# Swapping residues in an antibody Fv against a Streptomyces cystatin domain

The target was a cystatin domain-containing protein from Streptomyces sp. GS7.

Target sequence: MAATYFGLKESSKRAGRTNFLGLAEIEKAETRTVAGTMYYIQVKAGESSCKVAEEANWTPEGCGATDPANAKSCTMRVVHRAWQTAAPYELMGGTCKEL

Starting Fv, numbered sequentially along each chain: VH: EVKLEESGGGLVQPGGSLKLSCAASGFDIYDYQTSWVRQTPDKRLELVAATARKTGNKYYPDSVKGRFTISRDRAKNTLYLQMSSLKSEDTAMYYCTRGHGFNDNVFEYWGQGTLVTVSA VL: DIVMTQSQKFMSTSVGDRVTVTCKASQNIQDWLAWYQQKPGQSPKGLIYSADDRFSGVPDRFIGSGSGTDFTLTISNVQSGDLAEYFCQQSYGLIPTFGAGTKLELK

Computed backbone of the complex, before any changes:
Amino acid sequence: MAATYFGLKESSKRAGRTNFLGLAEIEKAETRTVAGTMYYIQVKAGESSCKVAEEANWTPEGCGATDPANAKSCTMRVVHRAWQTAAPYELMGGTCKEL
Amino acid sequence: EVKLEESGGGLVQPGGSLKLSCAASGFDIYDYQTSWVRQTPDKRLELVAATARKTGNKYYPDSVKGRFTISRDRAKNTLYLQMSSLKSEDTAMYYCTRGHGFNDNVFEYWGQGTLVTVSA
Amino acid sequence: DIVMTQSQKFMSTSVGDRVTVTCKASQNIQDWLAWYQQKPGQSPKGLIYSADDRFSGVPDRFIGSGSGTDFTLTISNVQSGDLAEYFCQQSYGLIPTFGAGTKLELK
């Protein structure tokens, strides 16, 4: 879950969105051991009501997709390094920018 | 316009050291993955170092780990590759690259390259 | 490491032809595959990313396809400027790896 939420938030920032992409459904998640853990995540996501500029107010309960029936599939790769407590997640790419 | 200009290549003896520079313009080097990719005389391409855009995390293949160090100077908008304990196998054209705006490890822009020759 | 195999080292073609360059991954890499073009004496240039997405400015006669382990780059209406070496590259793992290249030559 944490890797998925990080990935959607970071994808939203890289895409220059005003509102975060919100989770509708996790369709698939796989992991691979690298120097840390690489997550390969497929979700359904759509626009949330939560503004990127107000990230401090973000919550998983309040920032899901507002129209989950019309959410679209996209993928993300997220690296998790538990020993990097200040920035343990890193988005490596995906297709969620295109939503 | 995105531009990448490598320098610092040359002839060096085995066991020697060399520092490559890549002057970047048209983008902030902290906003994109930047990398060094080499092409050996047999034309094979190999990533030798990459640095993540925000975190600055560094990535190396096993072939150079412990011998090469990638670094950045944001004030000069310049990427570096410090090479040490050089071997003949390190002889190659070294390219500086900028990653795709969204997808890391997708090398969108390449410089002209700087030649490193390691020979006794 | 993920090994990328381009089984054809050389391919001969003529201007106007349709040619297909193949690339095989040693494991499932989904669609995380890029293609690069390198003309003689030049740096590599990006053609395709995510298996079938063209970089900006790449003509639509360059067509990428495939997923999983088997990928192709098809060049329709080959032009003299397309005579170059073509490399595939996986971006699935933390450390990307490249195929050995396929050189497209004029008959």

All structures here were modeled, and every effect on binding is a prediction rather than a measurement.

## 1. Light L94I

With light L94I, the binder was predicted to grip the target worse. Leu94, in CDR-L3, had rested against target Val34 and Met38, whereas isoleucine could not be placed reliably. Both are hydrophobic, so branching nearer the backbone may have spoiled the fit.

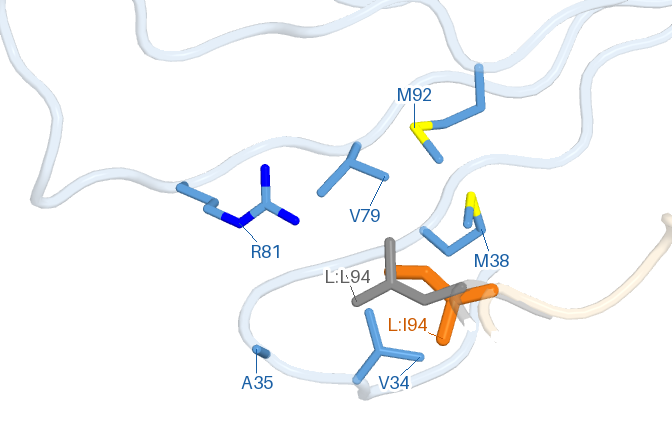
Light L94I near target Val34 and Met38, with the old side chain gray, the new one orange and target residues blue. Here and below, any dashes link polar atoms that lie close in one sampled model; only those that persist from model to model count as bonds in the text.

## 2. Heavy N103R

The heavy N103R swap severely compromised predicted affinity. Asn103, in CDR-H3, had hydrogen-bonded to the backbone of target Gly94, and the arginine's position was uncertain. A long, positive side chain probably suited neither this close backbone approach nor the target's basic residues nearby.

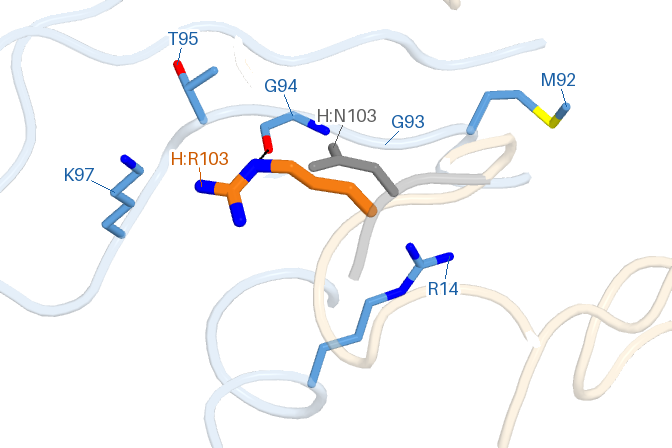
Heavy N103R near target Arg14, Gly94 and Lys97.

## 3. Heavy Y59N

Modeled binding was diminished by heavy Y59N. Tyr59, in CDR-H2, had lain against target Arg81 and hydrogen-bonded to both Arg81 and Glu90. Asparagine had no dependable placement; though polar, it presumably lacked the ring's reach and packing surface.

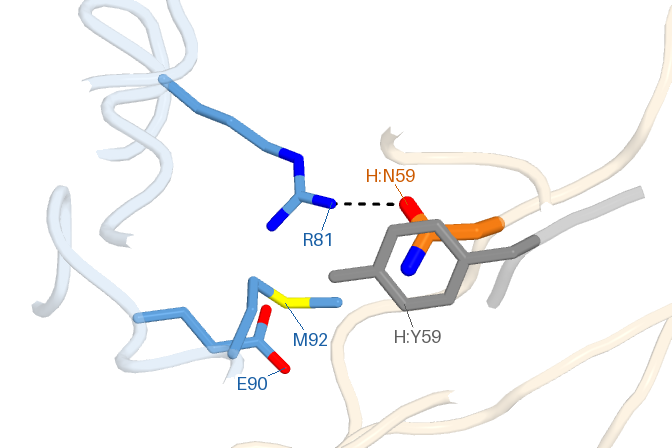
Heavy Y59N near target Arg81 and Glu90.

## 4. Light L94T

In the light L94T variant, predicted recognition was poorer. Leucine's contact with target Val34 and Met38 gave way to an unresolved arrangement. Threonine shares isoleucine's early branch and is also smaller and more polar, suggesting that this nonpolar patch preferred leucine's shape.

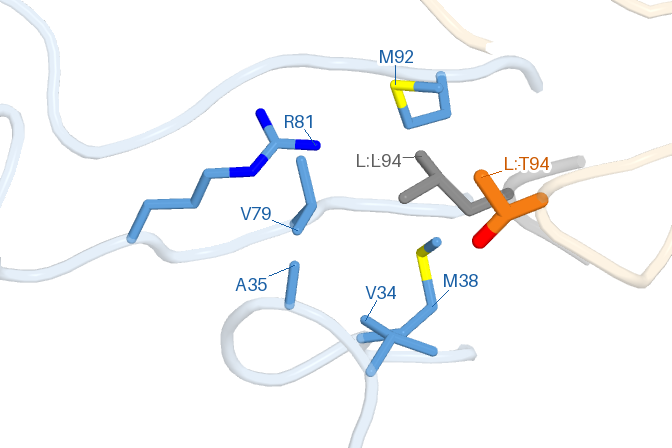
Light L94T near target Val34 and Met38.

## 5. Light S91D

With light S91D, the modeled grip was about the same. Aspartate kept this CDR-L3 position's backbone hydrogen bond to target Arg77 and added a salt bridge to it. However, heavy Phe102 lost its backbone bond to target Arg14 and its packing on target Gly94, perhaps offsetting the gain. The parent sequence stayed unchanged.

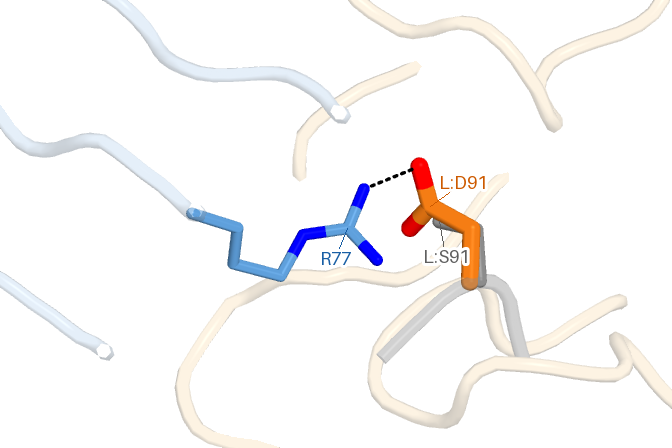
Light S91D beside target Arg77.

## 6. Heavy F102Y

The heavy F102Y swap spared predicted affinity. Phe102, in CDR-H3, had packed against target Ser11, Arg14, Gly94 and Lys97. Tyrosine leaned on target Ala15 instead, but preserved the backbone hydrogen bond to Arg14. The ring's exact seat seemed flexible, and the swap was not kept.

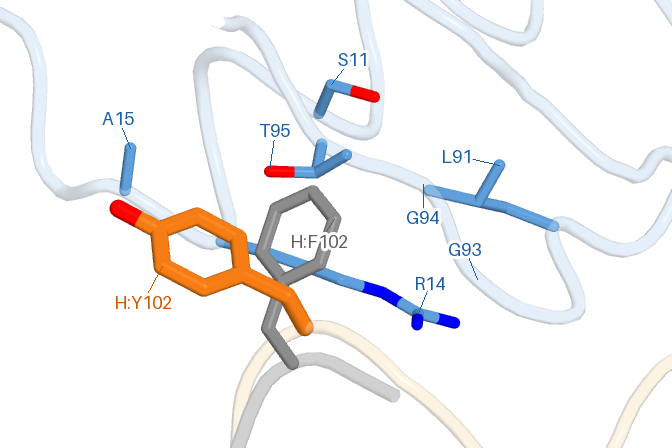
Heavy F102Y near target Ser11, Arg14, Ala15 and Gly94.

## 7. Light D31E

Modeled binding was greatly enhanced by light D31E, which entered the parent sequence. Asp31, in CDR-L1, had made no consistent contact, and the longer glutamate only grazed target Thr95.

Elsewhere, heavy Asn103 gained a hydrogen bond to target Arg77, light Trp32 traded packing on target Gly93 for Thr95, and heavy Lys54 lost its salt bridge to target Glu10. The interface may have settled differently, but these contacts do not readily explain so large a gain.

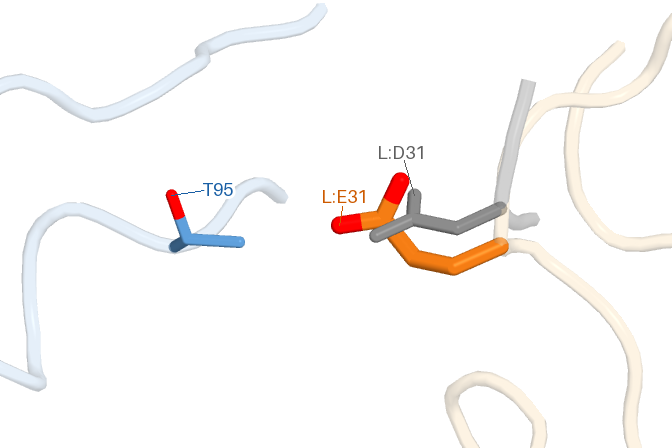
Light D31E beside target Thr95.

## 8. Heavy F102M

In the heavy F102M variant, predicted recognition was intact. Methionine retained packing on target Ser11 and Arg14 and the backbone bond to Arg14, while exchanging target Gly94 and Lys97 for Ala15. An aromatic ring appeared unnecessary, but without an advantage the swap was not adopted.

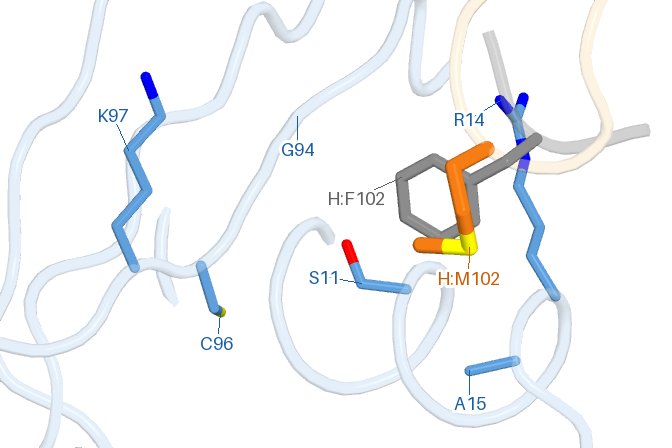
Heavy F102M near target Ser11, Arg14, Ala15, Gly94 and Lys97.

## 9. Heavy N103D

With heavy N103D, the binder was expected to grip better, and the swap joined the parent sequence. Asparagine had hydrogen-bonded to target Arg77 and the backbone of Gly94. Aspartate formed a salt bridge with Arg77 and packed on target Gly93. A negative charge of nearly the same size plausibly suited this basic spot, consistent with arginine's poor showing.

The loop's contacts also shifted. The backbone bond to target Arg14 passed from heavy Phe102 to heavy Gly101, and Phe102 now bonded backbone to backbone with target Gly94.

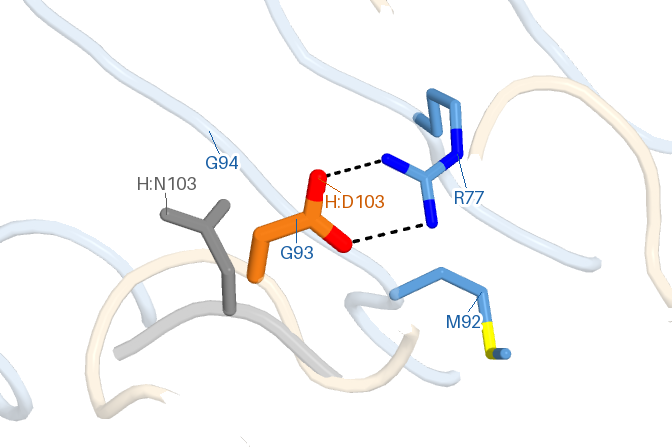
Heavy N103D near target Arg77, Gly93 and Gly94.

## 10. Heavy F102M with Asp103 present

On the updated parent sequence, heavy F102M again spared predicted affinity. Methionine gave up phenylalanine's packing on target Arg14 but kept the Ala15 contact and the backbone pairing with target Gly94. Backbone bonding, common to every residue tried here, may have mattered more than side-chain identity. Phenylalanine stayed.

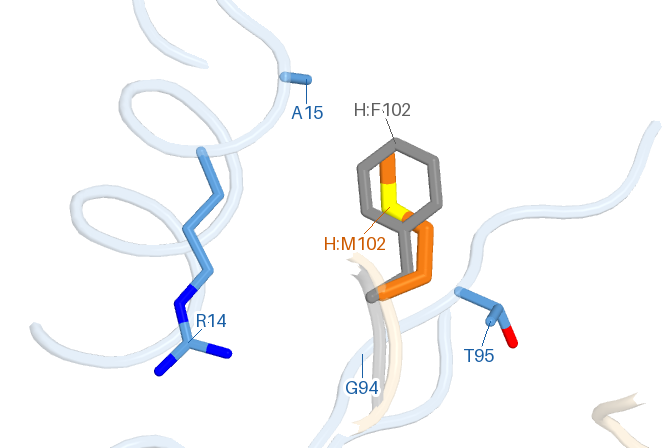
Heavy F102M near target Arg14, Ala15 and Gly94.

## 11. Light S91D with Asp103 present

Modeled binding was diminished by light S91D in this setting. Aspartate retained serine's backbone bond to target Arg77 and added packing and a salt bridge, so the contacts alone do not explain the decline. Unlike before, heavy Asp103 already paired with Arg77, and another buried carboxylate may have cost more than it returned.

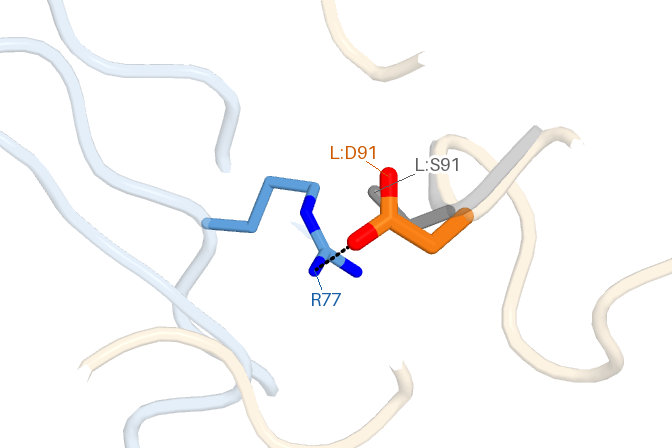
Light S91D beside target Arg77.

## 12. Heavy N105D

In the heavy N105D variant, predicted recognition was poorer. Asn105, in CDR-H3, had only brushed target Arg77 and Met92. Aspartate formed a salt bridge with Arg77, but heavy Gly101 lost its backbone bond to target Arg14, and heavy Phe102 its packing there. Adding an acid next to heavy Asp103 and Asp104 may have strained the loop.

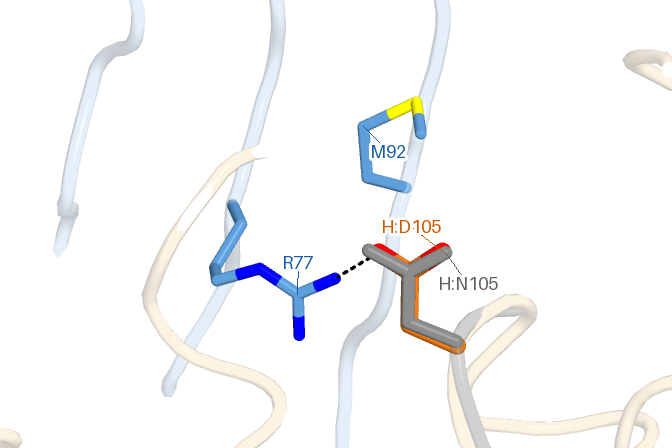
Heavy N105D near target Arg77 and Met92.

## 13. Light G93Y

With light G93Y, the expected grip was about the same. This CDR-L3 glycine had skimmed target Arg32, Met38 and Tyr40; tyrosine packed on Arg32 and Val34. Light Gln27 gained a hydrogen bond to Arg32, but light Tyr92 lost its packing there, and heavy Asp103 left target Gly93. The ring seemingly just redistributed contacts and was not retained.

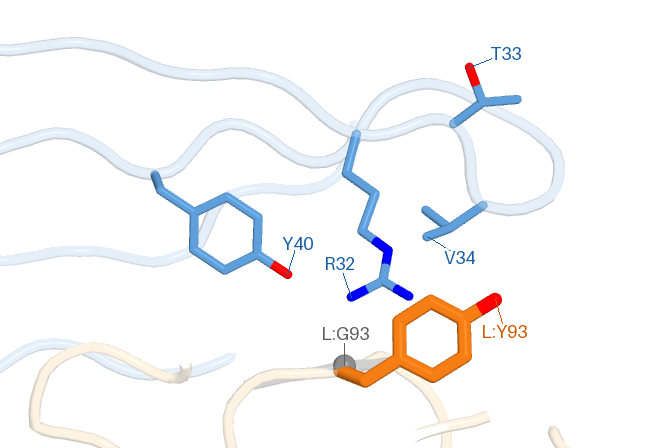
Light G93Y near target Arg32, Val34 and Tyr40.

## 14. Heavy D103I

The heavy D103I swap sharply compromised predicted affinity. Isoleucine packed on target Gly94 but could not replace the salt bridge to Arg77. The backbone bonds from heavy Gly101 to target Arg14 and from heavy Phe102 to Gly94 also disappeared. A short acid apparently both matched the local charge and helped seat the loop.

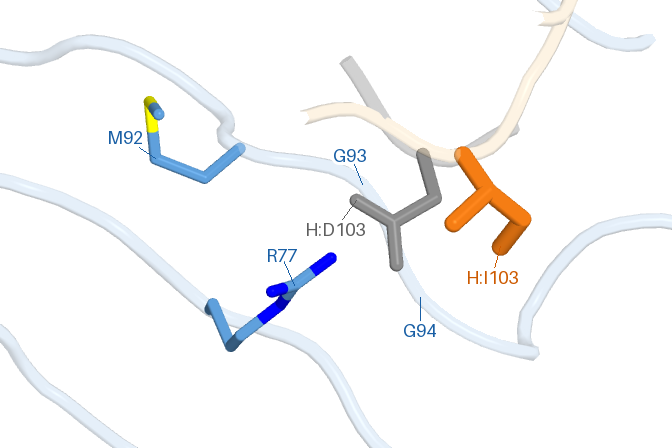
Heavy D103I near target Arg77, Gly93 and Gly94.

## 15. Light Y92P

Modeled binding was greatly diminished by light Y92P. Tyr92, in CDR-L3, had packed against target Arg32 and Tyr40. Proline preserved the backbone bond to Tyr40 but lost that packing, and light Gln30 stopped hydrogen-bonding to target Glu30. Removing the aromatic ring, constraining the backbone, or both could have been responsible.

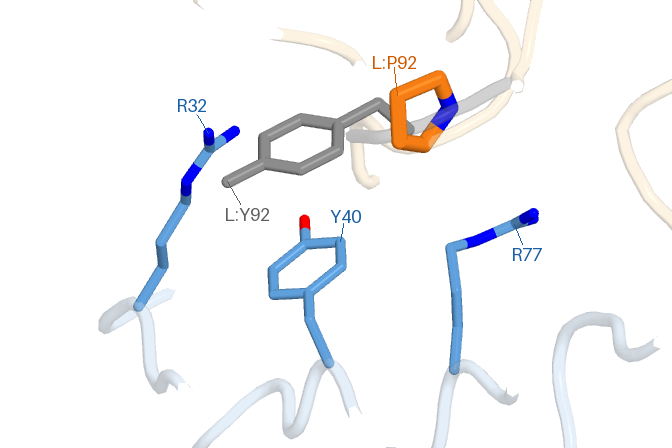
Light Y92P near target Arg32 and Tyr40.

## 16. Heavy G101V

In the heavy G101V variant, predicted recognition was better, and the swap was carried forward. Valine kept this CDR-H3 position's backbone bond to target Arg14 and added packing against it, probably because arginine's long stem offers nonpolar surface. Light Ser50 also gained packing on target Thr95 and a backbone bond to Lys97, while heavy Asp103 lost its touch on target Gly93 and light Gln30 its bond to target Glu30.

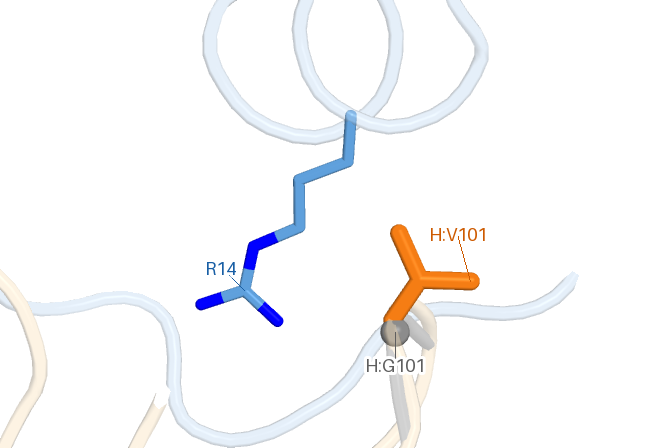
Heavy G101V beside target Arg14.

## The resulting design

The best design combined light D31E, heavy N103D and heavy G101V. It was predicted to bind far better than the starting Fv, with a confidently modeled interface.

Final sequence: VH: EVKLEESGGGLVQPGGSLKLSCAASGFDIYDYQTSWVRQTPDKRLELVAATARKTGNKYYPDSVKGRFTISRDRAKNTLYLQMSSLKSEDTAMYYCTRGHVFDDNVFEYWGQGTLVTVSA VL: DIVMTQSQKFMSTSVGDRVTVTCKASQNIQEWLAWYQQKPGQSPKGLIYSADDRFSGVPDRFIGSGSGTDFTLTISNVQSGDLAEYFCQQSYGLIPTFGAGTKLELK

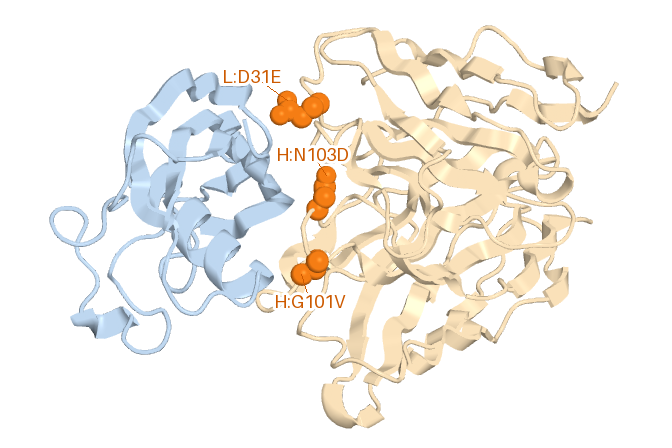
The whole final complex, with the target pale blue, the binder pale orange and side chains that differ from the start as orange spheres.

## What this target wants

The predictions favored a CDR-H3 that complemented the target's arginines: a short acid at heavy 103 for Arg77, and valine at heavy 101 against Arg14. Heavy Asp104 also formed a salt bridge with Arg14 and paired with the backbone of target Met92, though it was never varied. Heavy 102 accepted phenylalanine, tyrosine or methionine.

Around that loop, the models favored tyrosine at heavy 59 for target Arg81 and Glu90, and at light 92 for target Arg32 and Tyr40. Glutamate was preferred at light 31, finally resting on target Thr75. Leucine beat both alternatives at light 94, although its early packing was not evident in the final model. Light Trp32 lay across target Thr75 to Arg77, and light Asp52 and Asp53 paired with target Lys97, but these went untested.

The predictions argued against arginine or isoleucine at heavy 103, asparagine at heavy 59, proline at light 92 and β-branched residues at light 94. Once heavy Asp103 engaged Arg77, they also disfavored further acids at light 91 or heavy 105, even though each formed a salt bridge.